Mutations in a minibinder against bacterial 8-oxo-dGTP diphosphatase

Target, bacterial 8-oxo-dGTP diphosphatase: MTRAVPRTVRVVAALIPRPGPEDGGPRYLVQQRLPGGSRALLWEFPGGKVEAGETDEAALARECREELDVELSVGRRLWEGRHTYPDLTVELVLLAATIVSGEPKPLGAHQLAFHTPTEMQALPFCEADIPLLDDLLAGRLGALD

Starting binder, 63 residues: MSEEFLEALARHLFGEHAKLYEGPSIEFNPETKIYTLRFRNGSIIYMTLENFEALREAIEAEQ

Predicted structure:
Amino acid sequence: MTRAVPRTVRVVAALIPRPGPEDGGPRYLVQQRLPGGSRALLWEFPGGKVEAGETDEAALARECREELDVELSVGRRLWEGRHTYPDLTVELVLLAATIVSGEPKPLGAHQLAFHTPTEMQALPFCEADIPLLDDLLAGRLGALD
Amino acid sequence: MSEEFLEALARHLFGEHAKLYEGPSIEFNPETKIYTLRFRNGSIIYMTLENFEALREAIEAEQ
């Protein structure tokens, strides 16, 4: 049996509401991962790894500019969690964000979608994101406002 | 696009939940090469030309 020291990566993600009126409940931007890699075709909230020397907020803005071609206004942290895969641990942090310019484009994803949390339950999500989605459905994220 | 195509599209994208995703309008922007699908329930999907065409081919192969 190999005793590996698990790698830990810090990943930021954005809770980005659909612009405009909320008809039928709030919808948030989610993305489907590209085929052919780890967790291929699974859904996740948009974001990416925090690089050395970056704040969470700067990493999120950079990732969303690169992957979505949008400018975000990044707000407060809404949720944090850990998920341990066999070869690494993910520290996932969700931040509130709004699009201040640009229309989302799937530049690093197979597709993008604005869905309600109930609709997201029908999608195969990355394991690290499932506890986040559960808390979003339960209204626990908004309890800190 | 035919009603049959739109039903198959919803099945490919949403599986057993496809009935919730009626009547997409499908727009293509030739400058960005992005398709935007807007469903009556308020869902919006953005996908590249390449991904949409692969999806179309998969649907047509079922016919």

All structures and binding changes described here are computational predictions, not experimental observations.

Mutant 1. Given Y46→I, the model expected much better binding than for the template (the best design so far, here the starting binder). In the binder's third strand, Y46 had hydrogen-bonded to target E103 and lain against P104, P106, L112 and F114. Isoleucine kept only the packing and backbone pairing with L112, while binder I45 gained contact with target A113. The lost contacts did not explain the gain, although a β-branched residue may suit the paired strand. This mutant became the template.

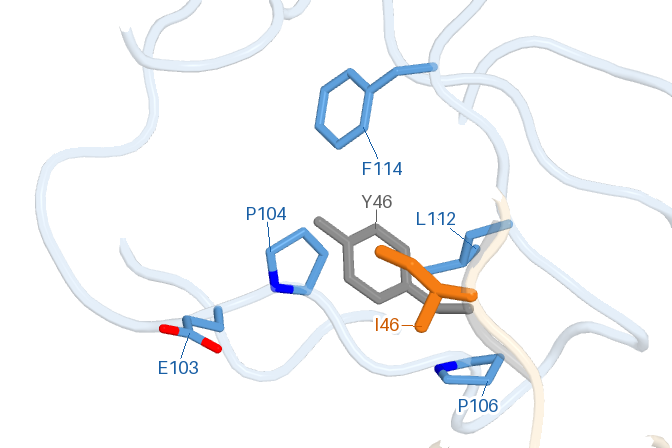
Y46→I with target E103, P104, P106, L112 and F114, showing the old side chain in gray, the new one in orange and target residues in blue. Each close-up shows one of several predicted models, with close polar atoms joined by dashes; the text follows the consensus of the predictions, so the two can differ.

Mutant 2. The predicted effect of I44→L on binding was strongly negative. Like isoleucine, leucine at this third-strand position rested against target R18 and F114 and paired with the F114 backbone. Elsewhere, binder R38 came close to the similarly charged target R18, and binder N51 gained packing with target H110. Charge repulsion or the altered side-chain shape may have been responsible. The template was kept.

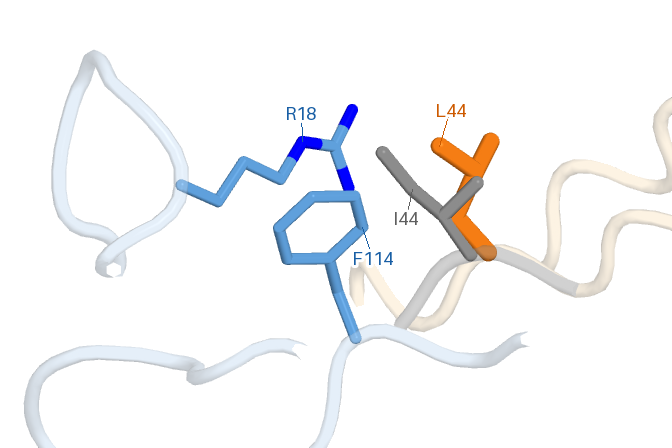
I44→L with target R18 and F114.

Mutant 3. F14→L/N51→Y left the design a weaker binder in the prediction. F14, in the first helix, had lain against target H115, which leucine only grazed. N51, in the second helix, had hydrogen-bonded to the backbone and side chain of target H110, whereas tyrosine simply leaned on H110 and Q111. The contact between binder I45 and target A113 also disappeared. Either mutation could have caused the decline, and neither was retained.

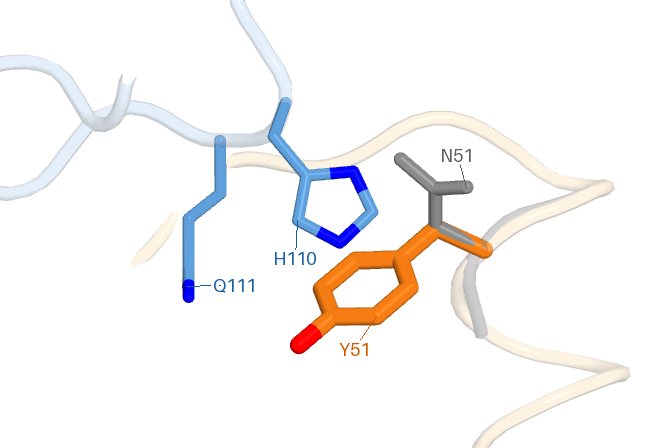
N51→Y with target H110 and Q111.

Mutant 4. For Y21→D/I34→V, computed affinity was far lower than the template's. The loop residue Y21 had covered target H115 and E119, but aspartate found no lasting partner. In the second strand, valine scarcely reached target P106, which I34 had contacted. Binder H17, N41 and I45 also lost their respective contacts with target A122, E119 and A113. Removing the aromatic ring may have loosened this edge of the interface. The pair was discarded.

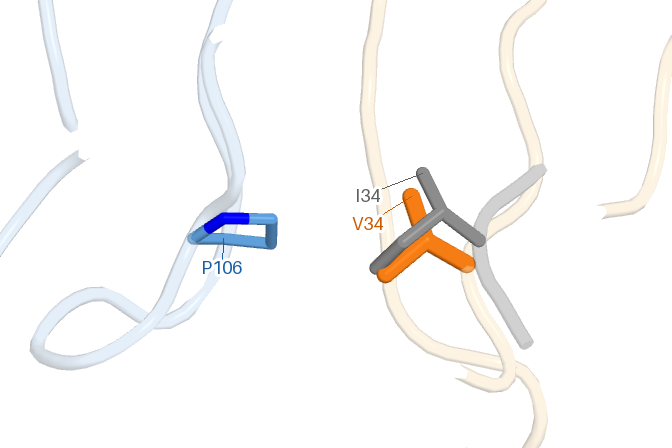
I34→V with target P106.

Mutant 5. With S43→D/N51→T, modelled binding went down. S43, in the third strand, had hydrogen-bonded to target R27, H115 and E119. Aspartate formed a salt bridge with R27 and still bonded to H115, but placed a negative charge beside E119, which may have offset the benefit. T51 kept the bond to the target H110 backbone but not to its side chain. Binder I46 gained a contact, while H17, Y21 and I45 lost some. The template stood.

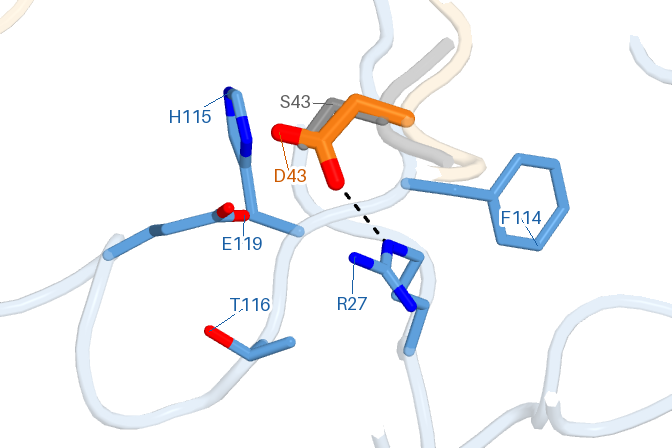
S43→D with target R27, F114, H115, T116 and E119.

Mutant 6. Given G42→Y, the model expected greatly diminished binding. G42, at the start of the binder's third strand, had hydrogen-bonded through its backbone to target R18. The mutant could not be placed reliably on the target, so its contacts were unknown. Glycine may be needed for the tight space or for a backbone conformation that other residues adopt poorly. It was retained.

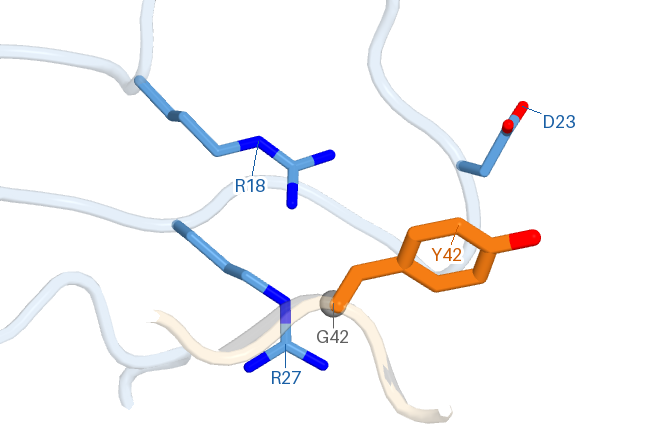
G42→Y with target R18, D23 and R27.

Mutant 7. The computed effect of Y21→I/I34→V was strongly negative. Like aspartate earlier, I21 failed to engage target H115 and E119. V34 did preserve the contact with target P106 this time, and binder I46 also reached it. However, binder H17 lost target A122, and binder S43 lost its bond to target H115. Hydrophobicity alone appeared insufficient at position 21, although both replacements came with I34→V and could not be judged separately. The template was unchanged.

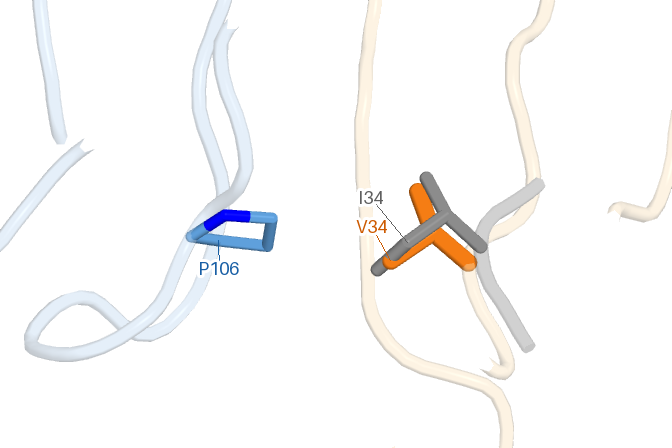
I34→V with target P106.

Mutant 8. L13→K/G42→A made the design a much weaker predicted binder. L13, in the first helix, had only brushed target Q111, while G42 had supplied the backbone bond to target R18. No dependable binding arrangement emerged. Even a methyl group may be too much at position 42, but lysine could also have disturbed the packing of the binder's helix. Both mutations were dropped.

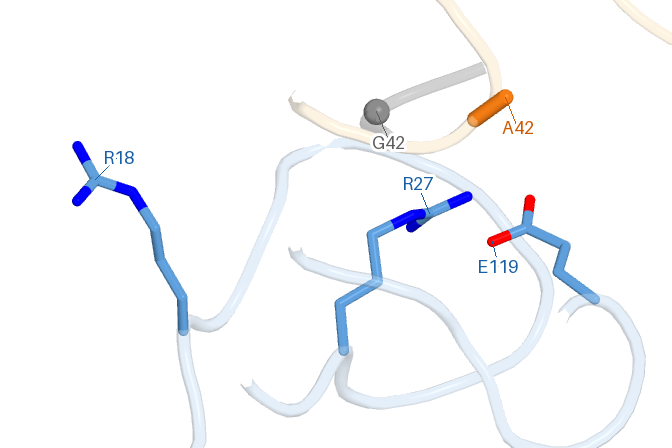
G42→A with target R18, R27 and E119.

Mutant 9. For G42→A/I46→V, predicted affinity was far lower. The mutations affected two third-strand anchors, G42 at target R18 and I46 at target L112, and the resulting complex was too uncertain to interpret. Since every replacement of G42 had this effect, losing glycine was the likelier cause, leaving the effect of valine unresolved. The template was kept.

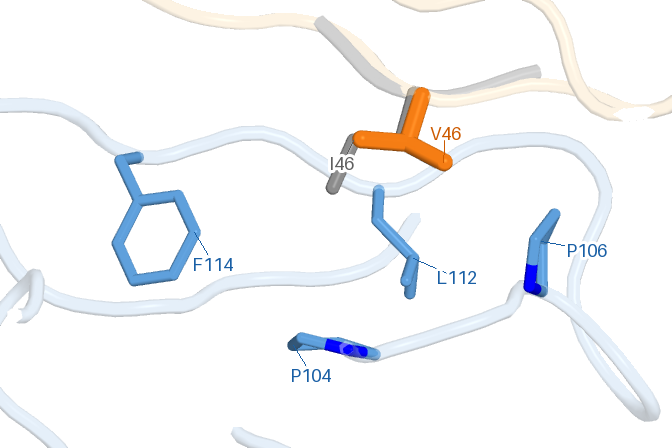
I46→V with target P104, P106, L112 and F114.

Mutant 10. With N41→D, modelled binding fell sharply. In the loop before the third strand, N41 had hydrogen-bonded to target E119 and, through its backbone, to target R27. Aspartate kept the backbone bond and added a salt bridge to R27, but replaced the E119 bond with neighboring negative charges. Binder Y21 lost target H115 and E119, and binder S43 lost its bond to H115. Repulsion and the missing hydrogen-bond donor probably outweighed the salt bridge, so N41 stayed.

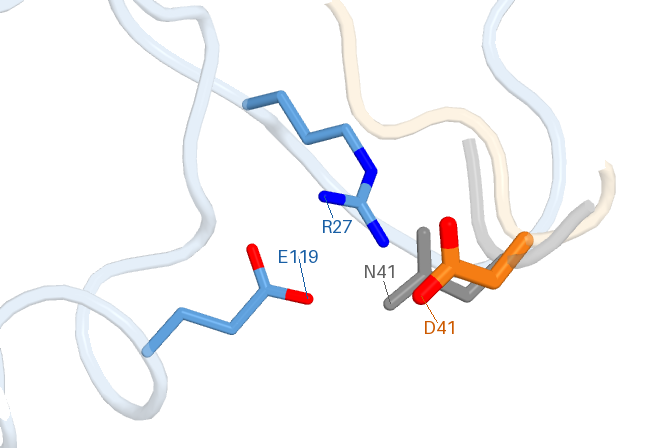
N41→D with target R27 and E119.

Mutant 11. Given I34→E/M47→I, the model expected far poorer binding. I34 had rested against target P106, while M47, in the third strand, had only marginal contact with P106 and Q111. The mutant had no trustworthy position on the target. Glutamate is plausibly a poor partner for the nonpolar proline ring, but a contribution from M47→I could not be excluded. Neither was carried forward.

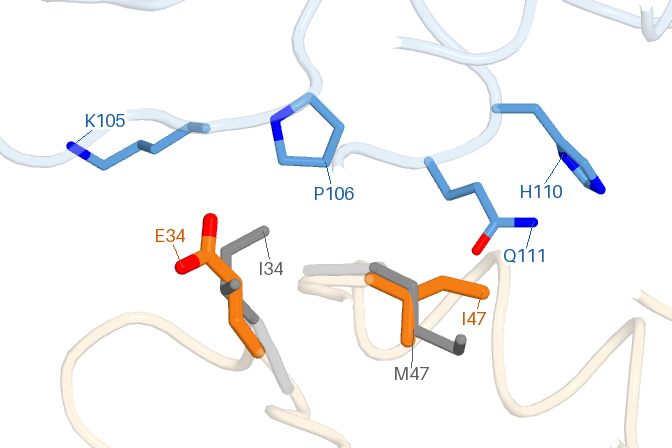
M47→I and I34→E with target K105, P106, H110 and Q111.

Mutant 12. The predicted effect of F14→W was large and negative. Tryptophan lay against target H115 as phenylalanine had, but binder Y21 lost its contact with that histidine. Binder I45 also lost target A113, while binder N51 gained packing with target H110. The larger ring may have crowded its neighbors; together with the earlier leucine mutant, this suggested a narrow size preference. F14 was retained.

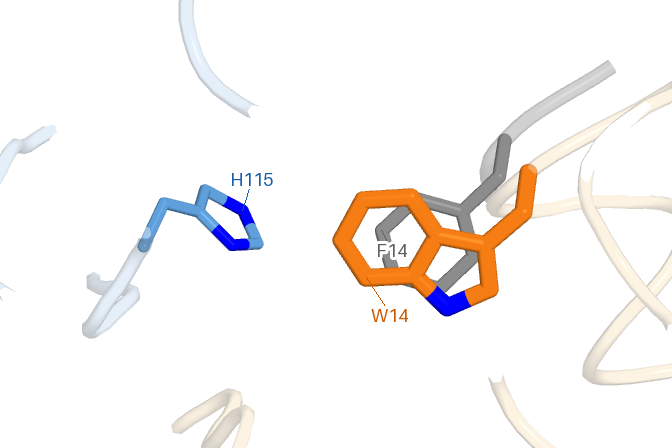
F14→W with target H115.

Mutant 13. I46→Y/N51→R left the design a much weaker binder by prediction. The restored tyrosine regained its hydrogen bond to target E103 and contacts with P104 and F114, while binder I45 lost target A113. R51 still bonded to the side chain of target H110, but no longer to its backbone. The decline agreed with the first mutant's preference for isoleucine, although arginine may have added to it. The template stood.

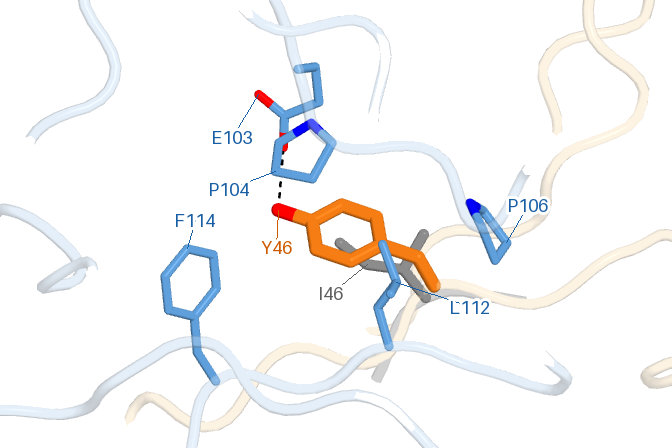
I46→Y with target E103, P104, P106, L112 and F114.

Mutant 14. For L13→S/S43→N, computed affinity was far lower. L13 had made little contact with target Q111, whereas S43 had linked target R27, H115 and E119. The model gave no credible complex. Asparagine may have fitted this polar cluster poorly, but the similarly sized aspartate had been accommodated, so weakened packing within the binder from L13→S was also plausible. Both were discarded.

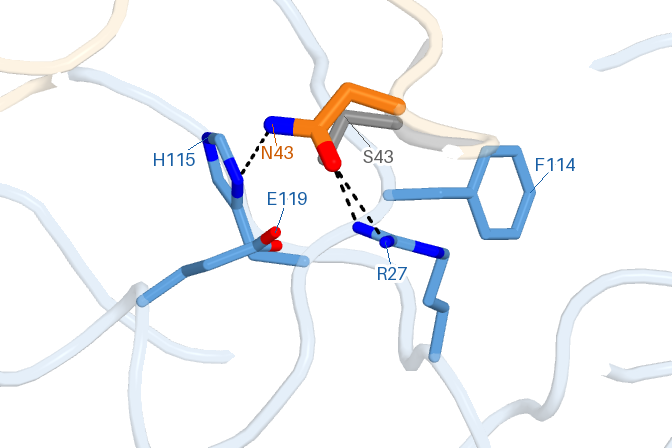
S43→N with target R27, F114, H115 and E119.

Mutant 15. With I45→V/T48→S, predicted binding went up. Each mutation removed a methyl group from the third strand. I45 had lain against target A113, whereas valine only skimmed Q111, L112 and A113. S48, like threonine, had minimal contact with target P106. No new interaction explained the improvement, and neither mutation could be credited alone, although less bulk may have eased the strand's fit. This mutant became the template.

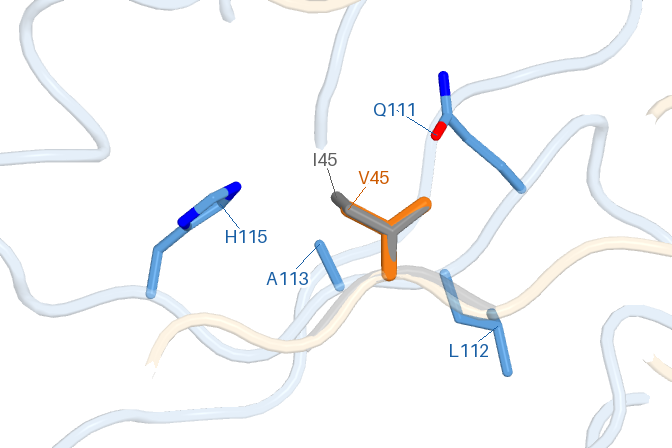
I45→V with target Q111, L112, A113 and H115.

Mutant 16. Given H17→N, the model expected essentially unaltered binding. The loop residue H17 had rested against target A122, which the smaller asparagine hardly reached. This peripheral contact therefore seemed to contribute little. The mutation was not adopted.

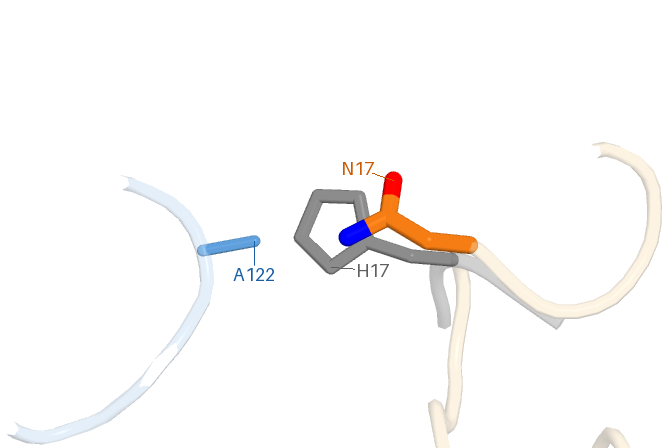
H17→N with target A122.

Mutant 17. The computed effect of I44→V/N51→Q was negative. V44 preserved the packing and backbone pairing with target F114 but lost contact with R18. Q51 bonded to the side chain of target H110 but not its backbone, and binder I46 gained packing with target L112. Valine may have been too short and glutamine too long, although their effects were not separated. The template was kept.

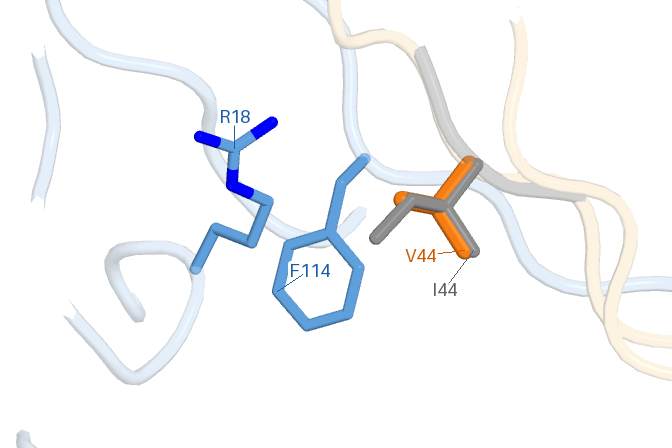
I44→V with target R18 and F114.

The best design overall was mutant 15, which carried I45→V/Y46→I/T48→S. It had a confidently modelled interface and was predicted to bind far better than the starting binder.

Final binder: MSEEFLEALARHLFGEHAKLYEGPSIEFNPETKIYTLRFRNGSIVIMSLENFEALREAIEAEQ

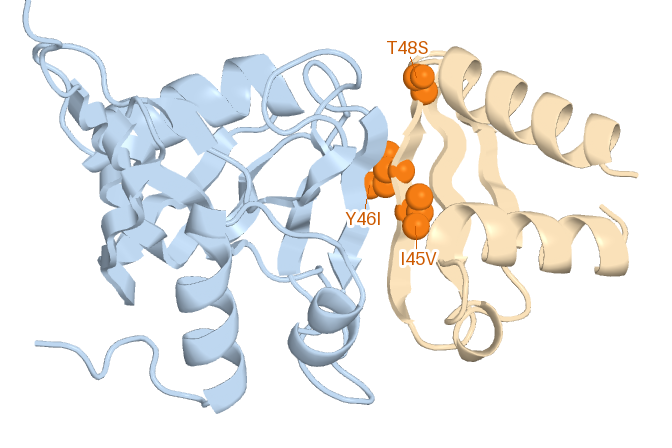
The final complex, with the target in pale blue, the binder in pale orange and side chains differing from the start as orange spheres.

The predictions favored a binder strand paired with the backbone of target L112 and F114 and bearing compact side chains. Isoleucine was preferred to tyrosine at binder position 46 and to leucine at 44, where it spanned target R18 and F114. V45 and S48 were favored as a pair. Glycine appeared necessary at 42, beside target R18.

Around target R27, H115 and E119, the predictions favored the neutral hydrogen-bonding binder residues N41 and S43, flanked by aromatic F14 and Y21. Binder N51 suited target H110, and hydrophobic I34 suited target P106, although both were changed only alongside other mutations. Binder position 17 was more tolerant. The changes to avoid, on these predictions, were any side chain at 42, a bulkier ring at 14 and an acidic residue near target E119, even one able to form a salt bridge with R27.